# Editing a nanobody against a PqqD family chaperone

The target is a PqqD family peptide modification chaperone from Actinomycetota, or possibly one domain of it: MTISADTVVGRADVVWRRTFDRVLVRVPGEGVVVELAGTAVALWDRVEQPCRFDDLCAELAGRHGADLGTVTADVAAAVGELTAGGVLDGG

The starting binder is a 118-residue nanobody: QVQLQESGGGLVQAGGSLRLSCAASGSVPRINDMGWYRQAPGKEREFVAAIDTEGSTNYADSVKGRFTISRDNAKNTVYLQMNSLKPEDTAVYYCAVSQQGGFSLTYWGQGTQVTVSS

In silico complex, binder last:
Amino acid sequence: MTISADTVVGRADVVWRRTFDRVLVRVPGEGVVVELAGTAVALWDRVEQPCRFDDLCAELAGRHGADLGTVTADVAAAVGELTAGGVLDGG
Amino acid sequence: QVQLQESGGGLVQAGGSLRLSCAASGSVPRINDMGWYRQAPGKEREFVAAIDTEGSTNYADSVKGRFTISRDNAKNTVYLQMNSLKPEDTAVYYCAVSQQGGFSLTYWGQGTQVTVSS
Repeated sequence: MTISADTVVGRADVVWRRTFDRVLVRVPGEGVVVELAGTAVALWDRVEQPCRFDDLCAELAGRHGADLGTVTADVAAAVGELTAGGVLDGG
Repeated sequence: QVQLQESGGGLVQAGGSLRLSCAASGSVPRINDMGWYRQAPGKEREFVAAIDTEGSTNYADSVKGRFTISRDNAKNTVYLQMNSLKPEDTAVYYCAVSQQGGFSLTYWGQGTQVTVSS
């Protein structure tokens, strides 16, 4: 896990469209569209403004009434994947 | 970072067969479900078939018995064997792959055209 609590997570410079319950993202130069649904939309909405990783995890855990440890692992995996794919900025 | 390469589409006469392939590459270690959707002009994208990591399959009623989905986990590739094709199968076919984990992430390919002439 390469993400520390004080890592700032934000949106990368991407083309995106928000529907009621989904976000569709296209990273320039990539051949796929990434669709975010469910909790991934909540993550996307929260990082409209840059957000510390620990604050992001706490907010998502509180919103969904879920265990913070479990949410932190899930958020770390998602942020890592989305950052590697150019959808998010972070460390 | 996940990249999808669809192939196998084309023009075929009714009653014929086509085999679609979609290879996923890049950051693929967490792929869960793989599947196919299709969209005809003026219609909404509709589900065709899906297959999970254990080989369990699900099909739309309109294609059961004619289409077979399979996957090669070593190559991260999903296939759709389409037999007994009908003009109503004409559509752009999209590969979709989902990620494992607590978040709903789906990667969509660019699509490959299938045209079935009568």

The site combines a target strand, Val33 to Leu36, and its flanking loops with a helical surface that includes Thr39, Ala40, Leu43, Leu60 and residues from Asp74 to Gly85. The nanobody's CDR3 and the framework just after it run along the strand, making backbone hydrogen bonds from Ser104, Thr106 and Trp108. Binder Phe103 and Leu105 rest against the helices, while Gln99 and Tyr107 hydrogen bond to target Glu81.

Every structure and binding effect here is a computer prediction, with nothing measured. Residues are numbered sequentially along each chain, without an antibody numbering scheme. Each design edits the template, meaning the best nanobody so far, and is compared with it.

1. Arg30Pro in CDR1 comes with Ser104Val and Leu105Tyr in CDR3, and the modelled interface deteriorates. Pro30 only grazes the target, and Val104 keeps the backbone bond to target Ala37 but loses the packing there. Tyr105 retains leucine's contacts with target Leu36 and Leu82 and adds a hydrogen bond to Glu81, while binder Tyr107 loses its own. The two tyrosines may be competing for one partner.

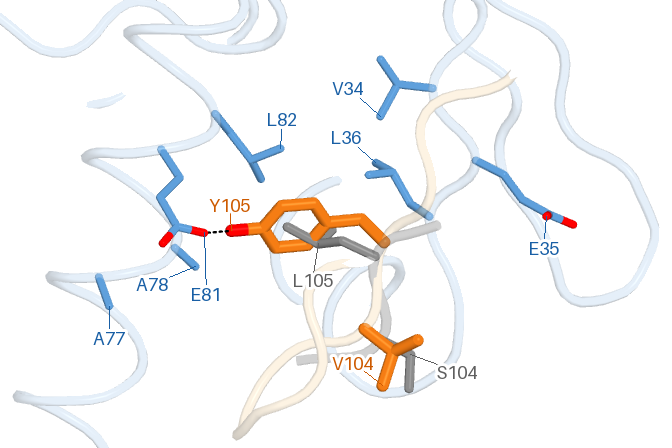
Leu105Tyr and Ser104Val near target Leu36, Glu81 and Leu82, with old side chains gray, new ones orange and target residues blue. Each close-up shows one of several predicted models, with close polar atoms joined by dashes; a bond that most other predictions lack is treated as absent in the text.

2. The CDR3 edits Gly102Arg, Thr106Ile and Tyr107Leu are predicted to be severely damaging. No reliable pose emerges, so there are no new contacts to inspect. In the template, Tyr107 packs on target Val34 and hydrogen bonds to Glu81. A leucine side chain cannot make that bond, although any of the edits could contribute.

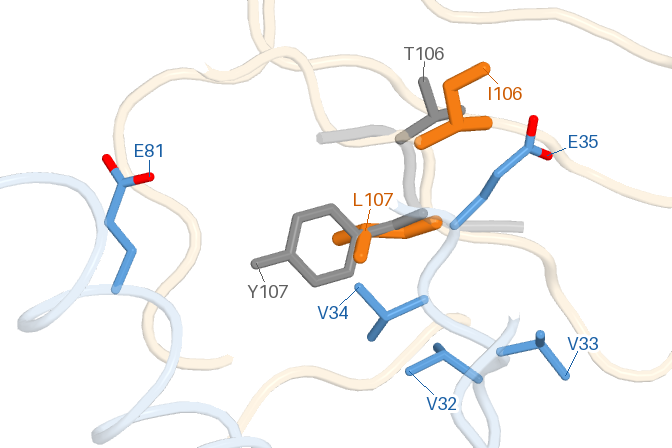
Tyr107Leu and Thr106Ile beside target Val34, Glu35 and Glu81.

3. With Ser104Pro alone, the modelled interface improves. Proline packs on target Ala37 and keeps the backbone bond to it, just as serine does, so those contacts don't explain the gain. Its ring restricts the backbone and plausibly holds CDR3 in a shape that suits the target strand. This design becomes the template.

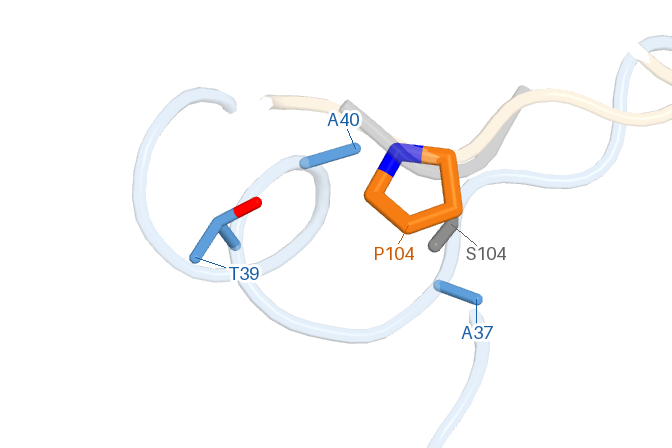
Ser104Pro beside target Ala37, Thr39 and Ala40.

4. Phe103Lys, another lone edit, is predicted to be highly damaging. The template's phenyl ring sits in a largely nonpolar pocket formed by target Thr39, Ala40, Leu43, Leu60, Asp74, Val75 and Ala78. With lysine, the nanobody finds no dependable pose. A flexible, charged chain is probably a poor filling for this pocket, even with Asp74 nearby.

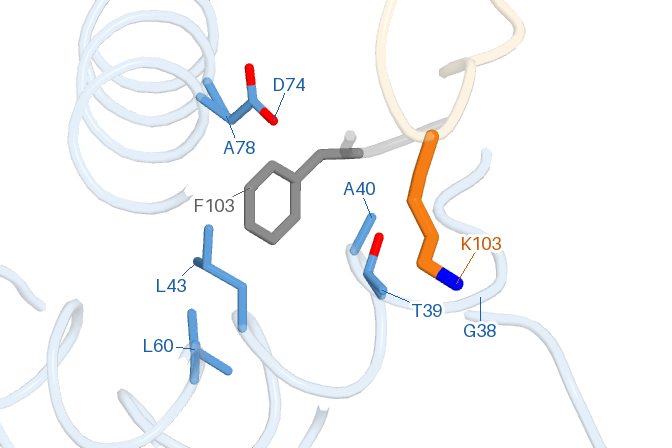
Phe103Lys, laid onto the template's pose, among target Thr39, Ala40, Leu43, Leu60, Asp74 and Ala78.

5. Gly102Leu, Phe103Leu and Thr106Trp go in together, and the modelled interface deteriorates sharply. Leu102 packs on target His64, Val71 and Asp74, and its backbone bond moves from Thr39 to Asp74. Trp106 preserves the backbone bond to target Glu35. Leu103 keeps most of the pocket contacts but falls short of Leu60, suggesting that being hydrophobic is not enough without the right reach.

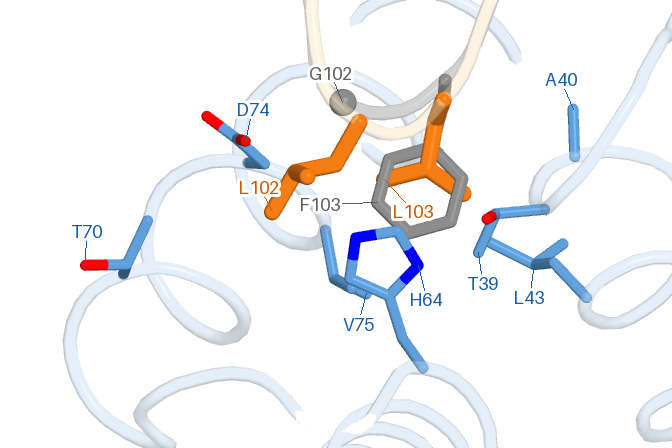
Phe103Leu and Gly102Leu near target Thr39, Leu43, His64, Asp74 and Val75.

6. Combining Pro29Lys, Gln99Thr and Phe103Thr is predicted to be very damaging. Lys29 finds no stable partner, and Thr99 loses glutamine's hydrogen bond to target Glu81. The small Thr103 touches only Thr39, Ala40 and Ala78 in the target pocket, and its neighbors Gly102 and Pro104 lose their backbone bonds. A new salt bridge from binder Arg30 to Glu81 apparently cannot make up for the loosened loop.

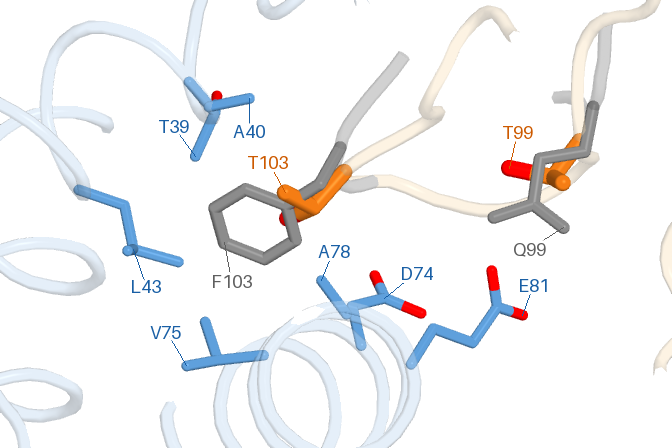
Phe103Thr and Gln99Thr near target Thr39, Ala40, Ala78 and Glu81.

7. Under Leu105Phe and Thr106Ser, the modelled interface deteriorates greatly. Ser106 maintains the backbone bond to target Glu35. Phe105 still packs on target Leu36 and Leu82, but also meets Glu81, which loses its hydrogen bond from binder Gln99. As with tyrosine in design 1, a ring at 105 may crowd the glutamate, though neither is tested alone.

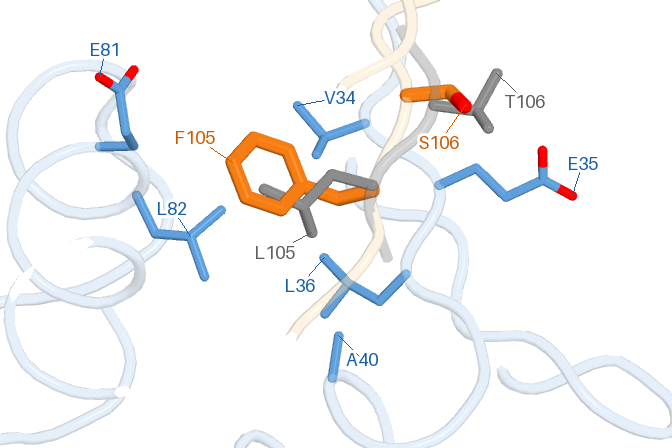
Leu105Phe and Thr106Ser near target Glu35, Leu36, Glu81 and Leu82.

8. The pair Gln99Tyr and Leu105Ile is predicted to be advantageous. Tyr99 trades glutamine's hydrogen bond to target Glu81 for packing against it, and bonds to the backbone of target Ala77 and Ala78. Ile105 keeps the nonpolar contacts with Leu36 and Leu82, while binder Gly102 loses its bond to target Thr39. A ring that both covers the helix and hydrogen bonds to it is an appealing explanation, but the credit belongs to the pair. Both edits join the template.

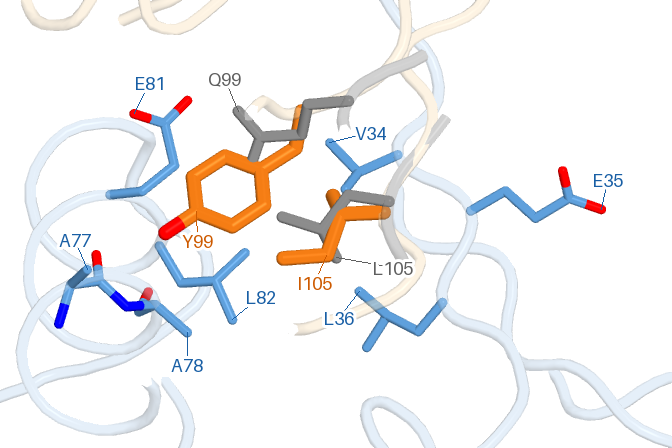
Leu105Ile and Gln99Tyr near target Leu36, Ala77, Ala78, Glu81 and Leu82.

9. Gly102Ser is paired with Tyr107Phe, and the modelled interface deteriorates. Ser102 gains hydrogen bonds to target Thr39 and Asp74. Phe107 packs on target Val32 and Val34 but, lacking the hydroxyl, lets go of Glu81. Binder Tyr99 also loses its bond to target Ala77. These losses along the helix may outweigh what serine adds.

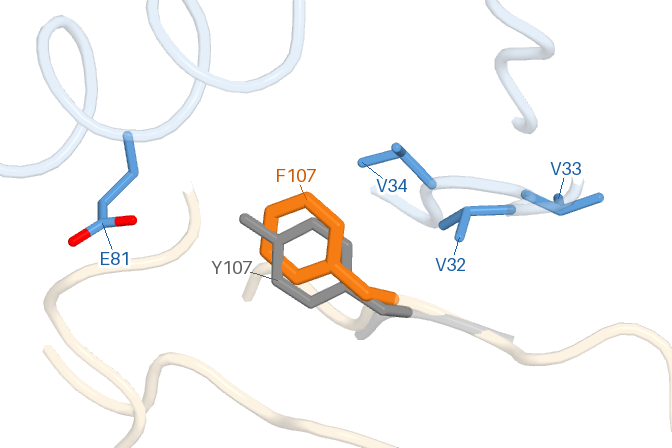
Tyr107Phe beside target Val32, Val34 and Glu81.

10. Together, Gly102Met and Thr106Val are predicted to be damaging. Val106 holds the backbone bond to target Glu35. Where glycine only brushes the surface, Met102 packs on target His64, Val71 and Asp74 and makes a backbone bond to Thr39. Yet binder Tyr99 again loses its bond to Ala77, so a side chain at 102 may shift the loop.

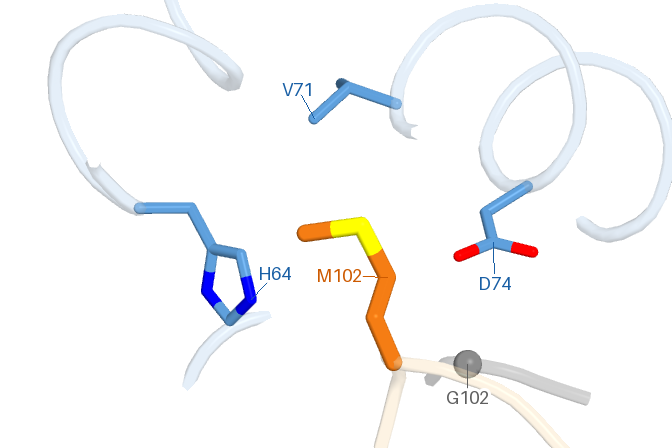
Gly102Met beside target His64, Val71 and Asp74.

11. Val28Phe and Pro29Ser in CDR1 accompany Ser98Ile in CDR3, and the modelled interface improves. None of the old residues has a lasting target contact. Ser29 now hydrogen bonds to target Glu81 through both side chain and backbone, using donors that proline lacks. Phe28 only skims Glu81, and Ile98 stays off the target. The nanobody's N-terminus also engages, with Val2 and Gln3 bonding to target Glu30 and Gly29, though binder Gln110 stops packing on target Gly31. The edits' separate shares are unknown, and all three enter the template.

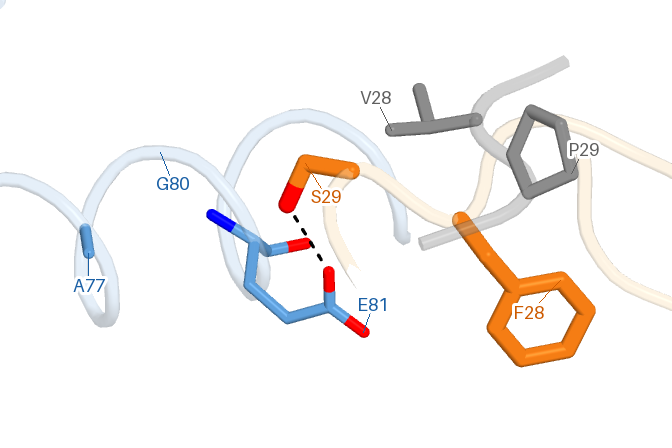
Pro29Ser and Val28Phe near target Ala77, Gly80 and Glu81, with the old binder laid onto the new pose.

12. Making Tyr99Phe and Pro104Val is predicted to be damaging. Phe99 still packs along the target helix, at Ala77, Ala78 and Glu81, but has no hydroxyl to bond to the Ala78 backbone. Val104 loses proline's backbone bond to target Ala37 and makes only glancing contacts. Either missing bond could account for the result.

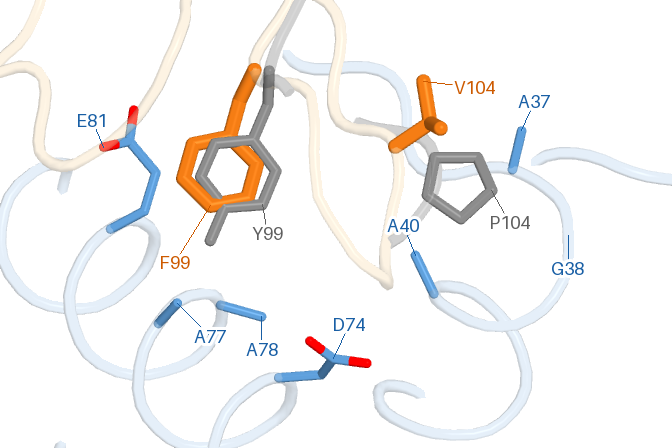
Tyr99Phe and Pro104Val near target Ala37, Ala77, Ala78 and Glu81.

13. With Phe103His and Pro104Ser, the modelled interface deteriorates steeply. Ser104 keeps the contacts with target Ala37 but reverses the edit from design 3. His103, a smaller and more polar ring, no longer reaches target Leu43, Leu60 or Val75, which likely leaves the pocket underfilled. Binder Gln3 also loses contacts with target Glu30 and Gly31.

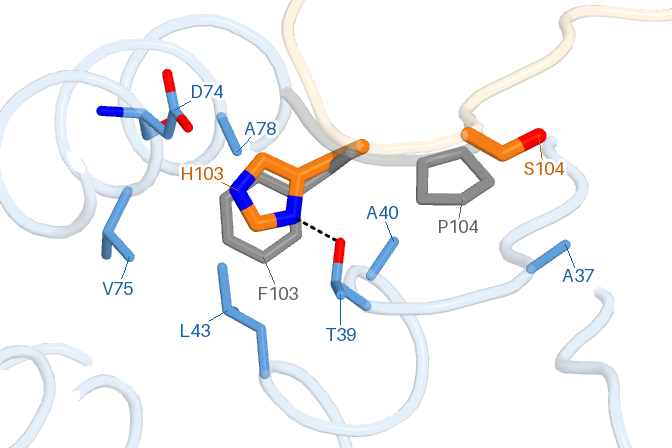
Phe103His and Pro104Ser near target Ala37, Leu43, Asp74, Val75 and Ala78.

14. The set Phe28Asn, Phe103Trp and Pro104Ile is predicted to be strongly damaging. Asn28 has no lasting contact, and binder Val2 and Gln3 lose their bonds to target Glu30 and Gly29. Ile104 stays on target Ala37. Trp103 occupies the pocket yet misses Leu60 despite its size, hinting that shape matters as well as bulk.

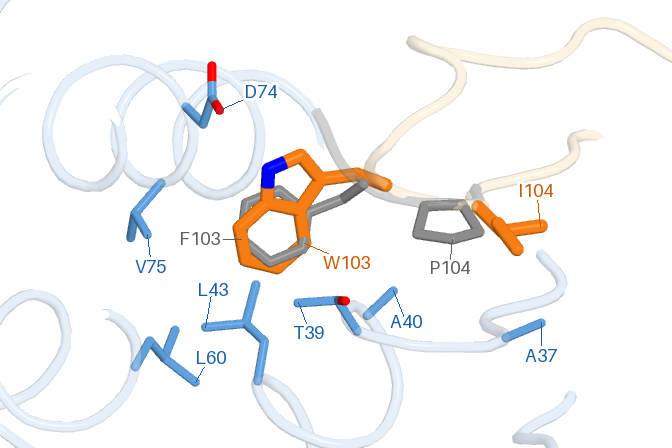
Phe103Trp and Pro104Ile near target Ala37, Leu43, Leu60, Asp74 and Val75.

15. Pro104Lys, Thr106Ser and Tyr107Phe are applied, and the modelled interface deteriorates. The backbone bonds to target Ala37 and Glu35 survive, and binder Arg45 gains a salt bridge to Glu35. Phe107 packs on target Val34 and Glu81 but cannot hydrogen bond to the glutamate. Losing that hydroxyl, proline's rigidity, or both is the probable cost.

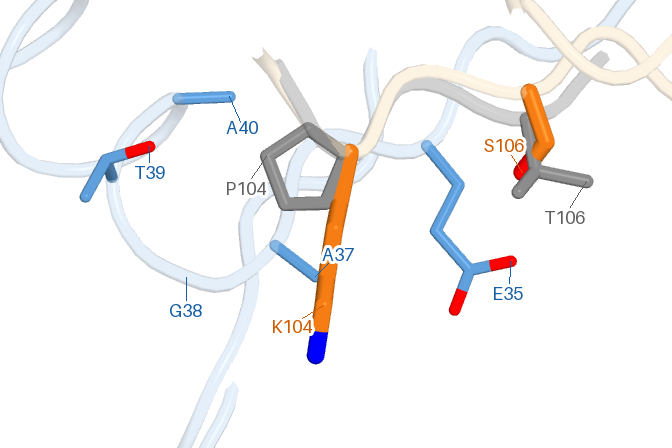
Pro104Lys and Thr106Ser beside target Glu35, Ala37 and Ala40.

16. For Phe28Lys with Gly102Arg, the combined effect is predicted to be damaging. Arg102 forms a salt bridge with target Asp74, and Lys28 grazes Glu81 much as phenylalanine does. However, binder Val2 and Gln3 lose their bonds to target Glu30 and Gly29, as in design 14. Phe28 may help indirectly by positioning the N-terminus.

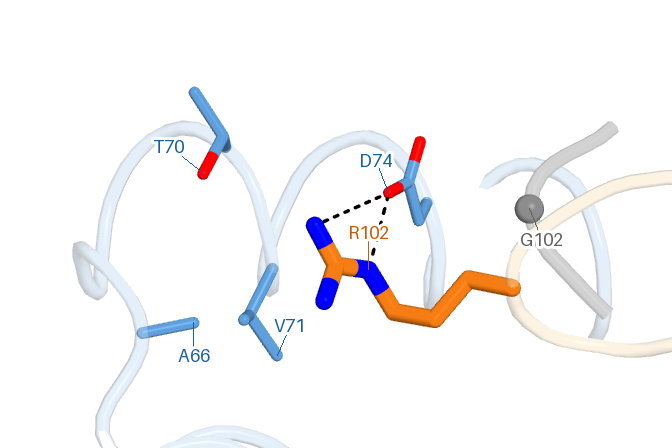
Gly102Arg near target Thr70, Val71 and Asp74.

17. After Phe28Arg and Phe103Tyr, the modelled interface deteriorates by a wide margin. Arg28 gains a backbone bond to target Glu81 and packs on Ala84, but the same N-terminal bonds disappear. Tyr103 touches all the pocket residues that phenylalanine does, so its contacts alone don't explain such a drop. Burying a hydroxyl among nonpolar side chains may be costly.

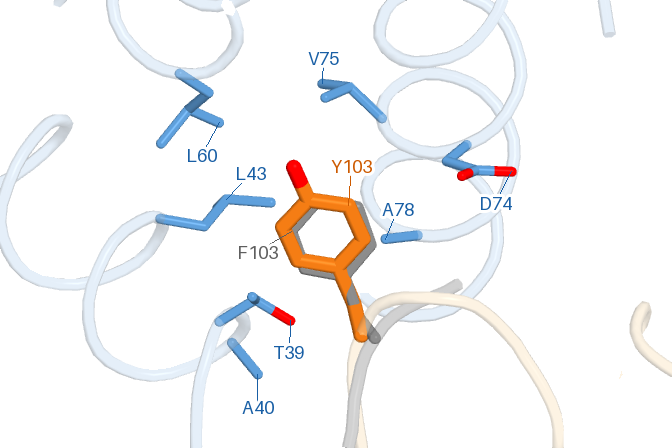
Phe103Tyr among target Thr39, Ala40, Leu43, Leu60, Asp74, Val75 and Ala78.

18. Gly102Leu and Pro104Thr are predicted to be heavily damaging. Leu102 adds packing on target Thr39, Val71 and Asp74, and Thr104 keeps the Ala37 contacts. Farther away, binder Gln3 loses its hold on target Gly29 to Gly31, although Gln1 gains a bond to Glu30. The local contacts look intact, so the cause may lie in the loop's shape once both glycine and proline are gone.

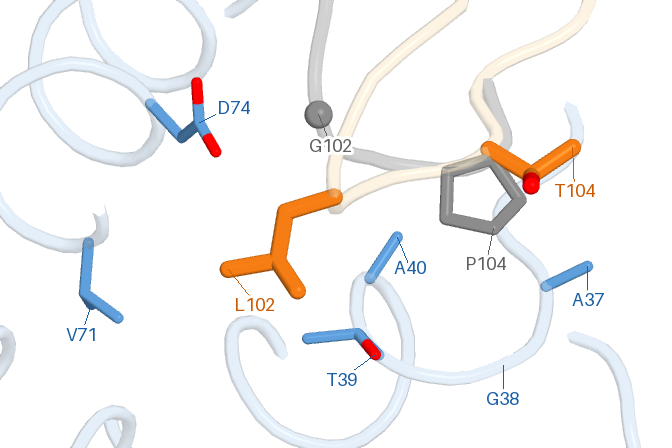
Pro104Thr and Gly102Leu near target Ala37, Thr39, Val71 and Asp74.

The best nanobody overall is design 11, carrying Val28Phe, Pro29Ser, Ser98Ile, Gln99Tyr, Ser104Pro and Leu105Ile. Its modelled interface is confidently placed and greatly improved over the start.

Its sequence is: QVQLQESGGGLVQAGGSLRLSCAASGSFSRINDMGWYRQAPGKEREFVAAIDTEGSTNYADSVKGRFTISRDNAKNTVYLQMNSLKPEDTAVYYCAVIYQGGFPITYWGQGTQVTVSS

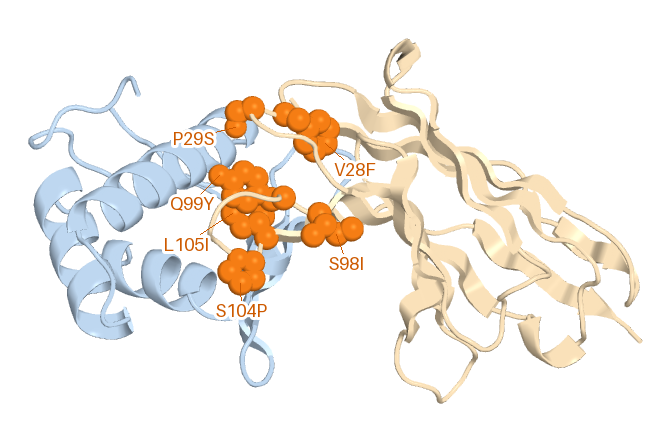
The whole final complex, with the target pale blue, the binder pale orange and the side chains that differ from the start as orange spheres.

## What this target wants from a binder

The predictions favor a CDR3 that pairs with the target strand and places phenylalanine 103 in the pocket lined by target Leu43, Leu60 and Val75. Every design with a smaller, larger, more polar or charged residue there fares far worse, though only lysine is tested alone.

Along the strand, the backbone of binder positions 104, 106 and 108 bonds to target Ala37, Glu35 and Val33. Proline is preferred at 104, and nothing tried improves on threonine at 106. At 105, the models favor an aliphatic side chain, isoleucine or leucine, against target Leu36 and Leu82.

Around target Glu81, they favor hydroxyl groups: binder Ser29 and Tyr107 bond to the glutamate, while Tyr99 packs on it and bonds to the helix backbone. Binder Phe28 is worth retaining, since each design that replaces it loses N-terminal bonds to target Gly29 and Glu30.

The predictions argue against rings at 105, removing the hydroxyl at 99 or 107, and replacing Gly102, with the caution that these changes always come alongside others. Extra contacts, even salt bridges, repeatedly fail to improve the modelled interface when existing ones are lost.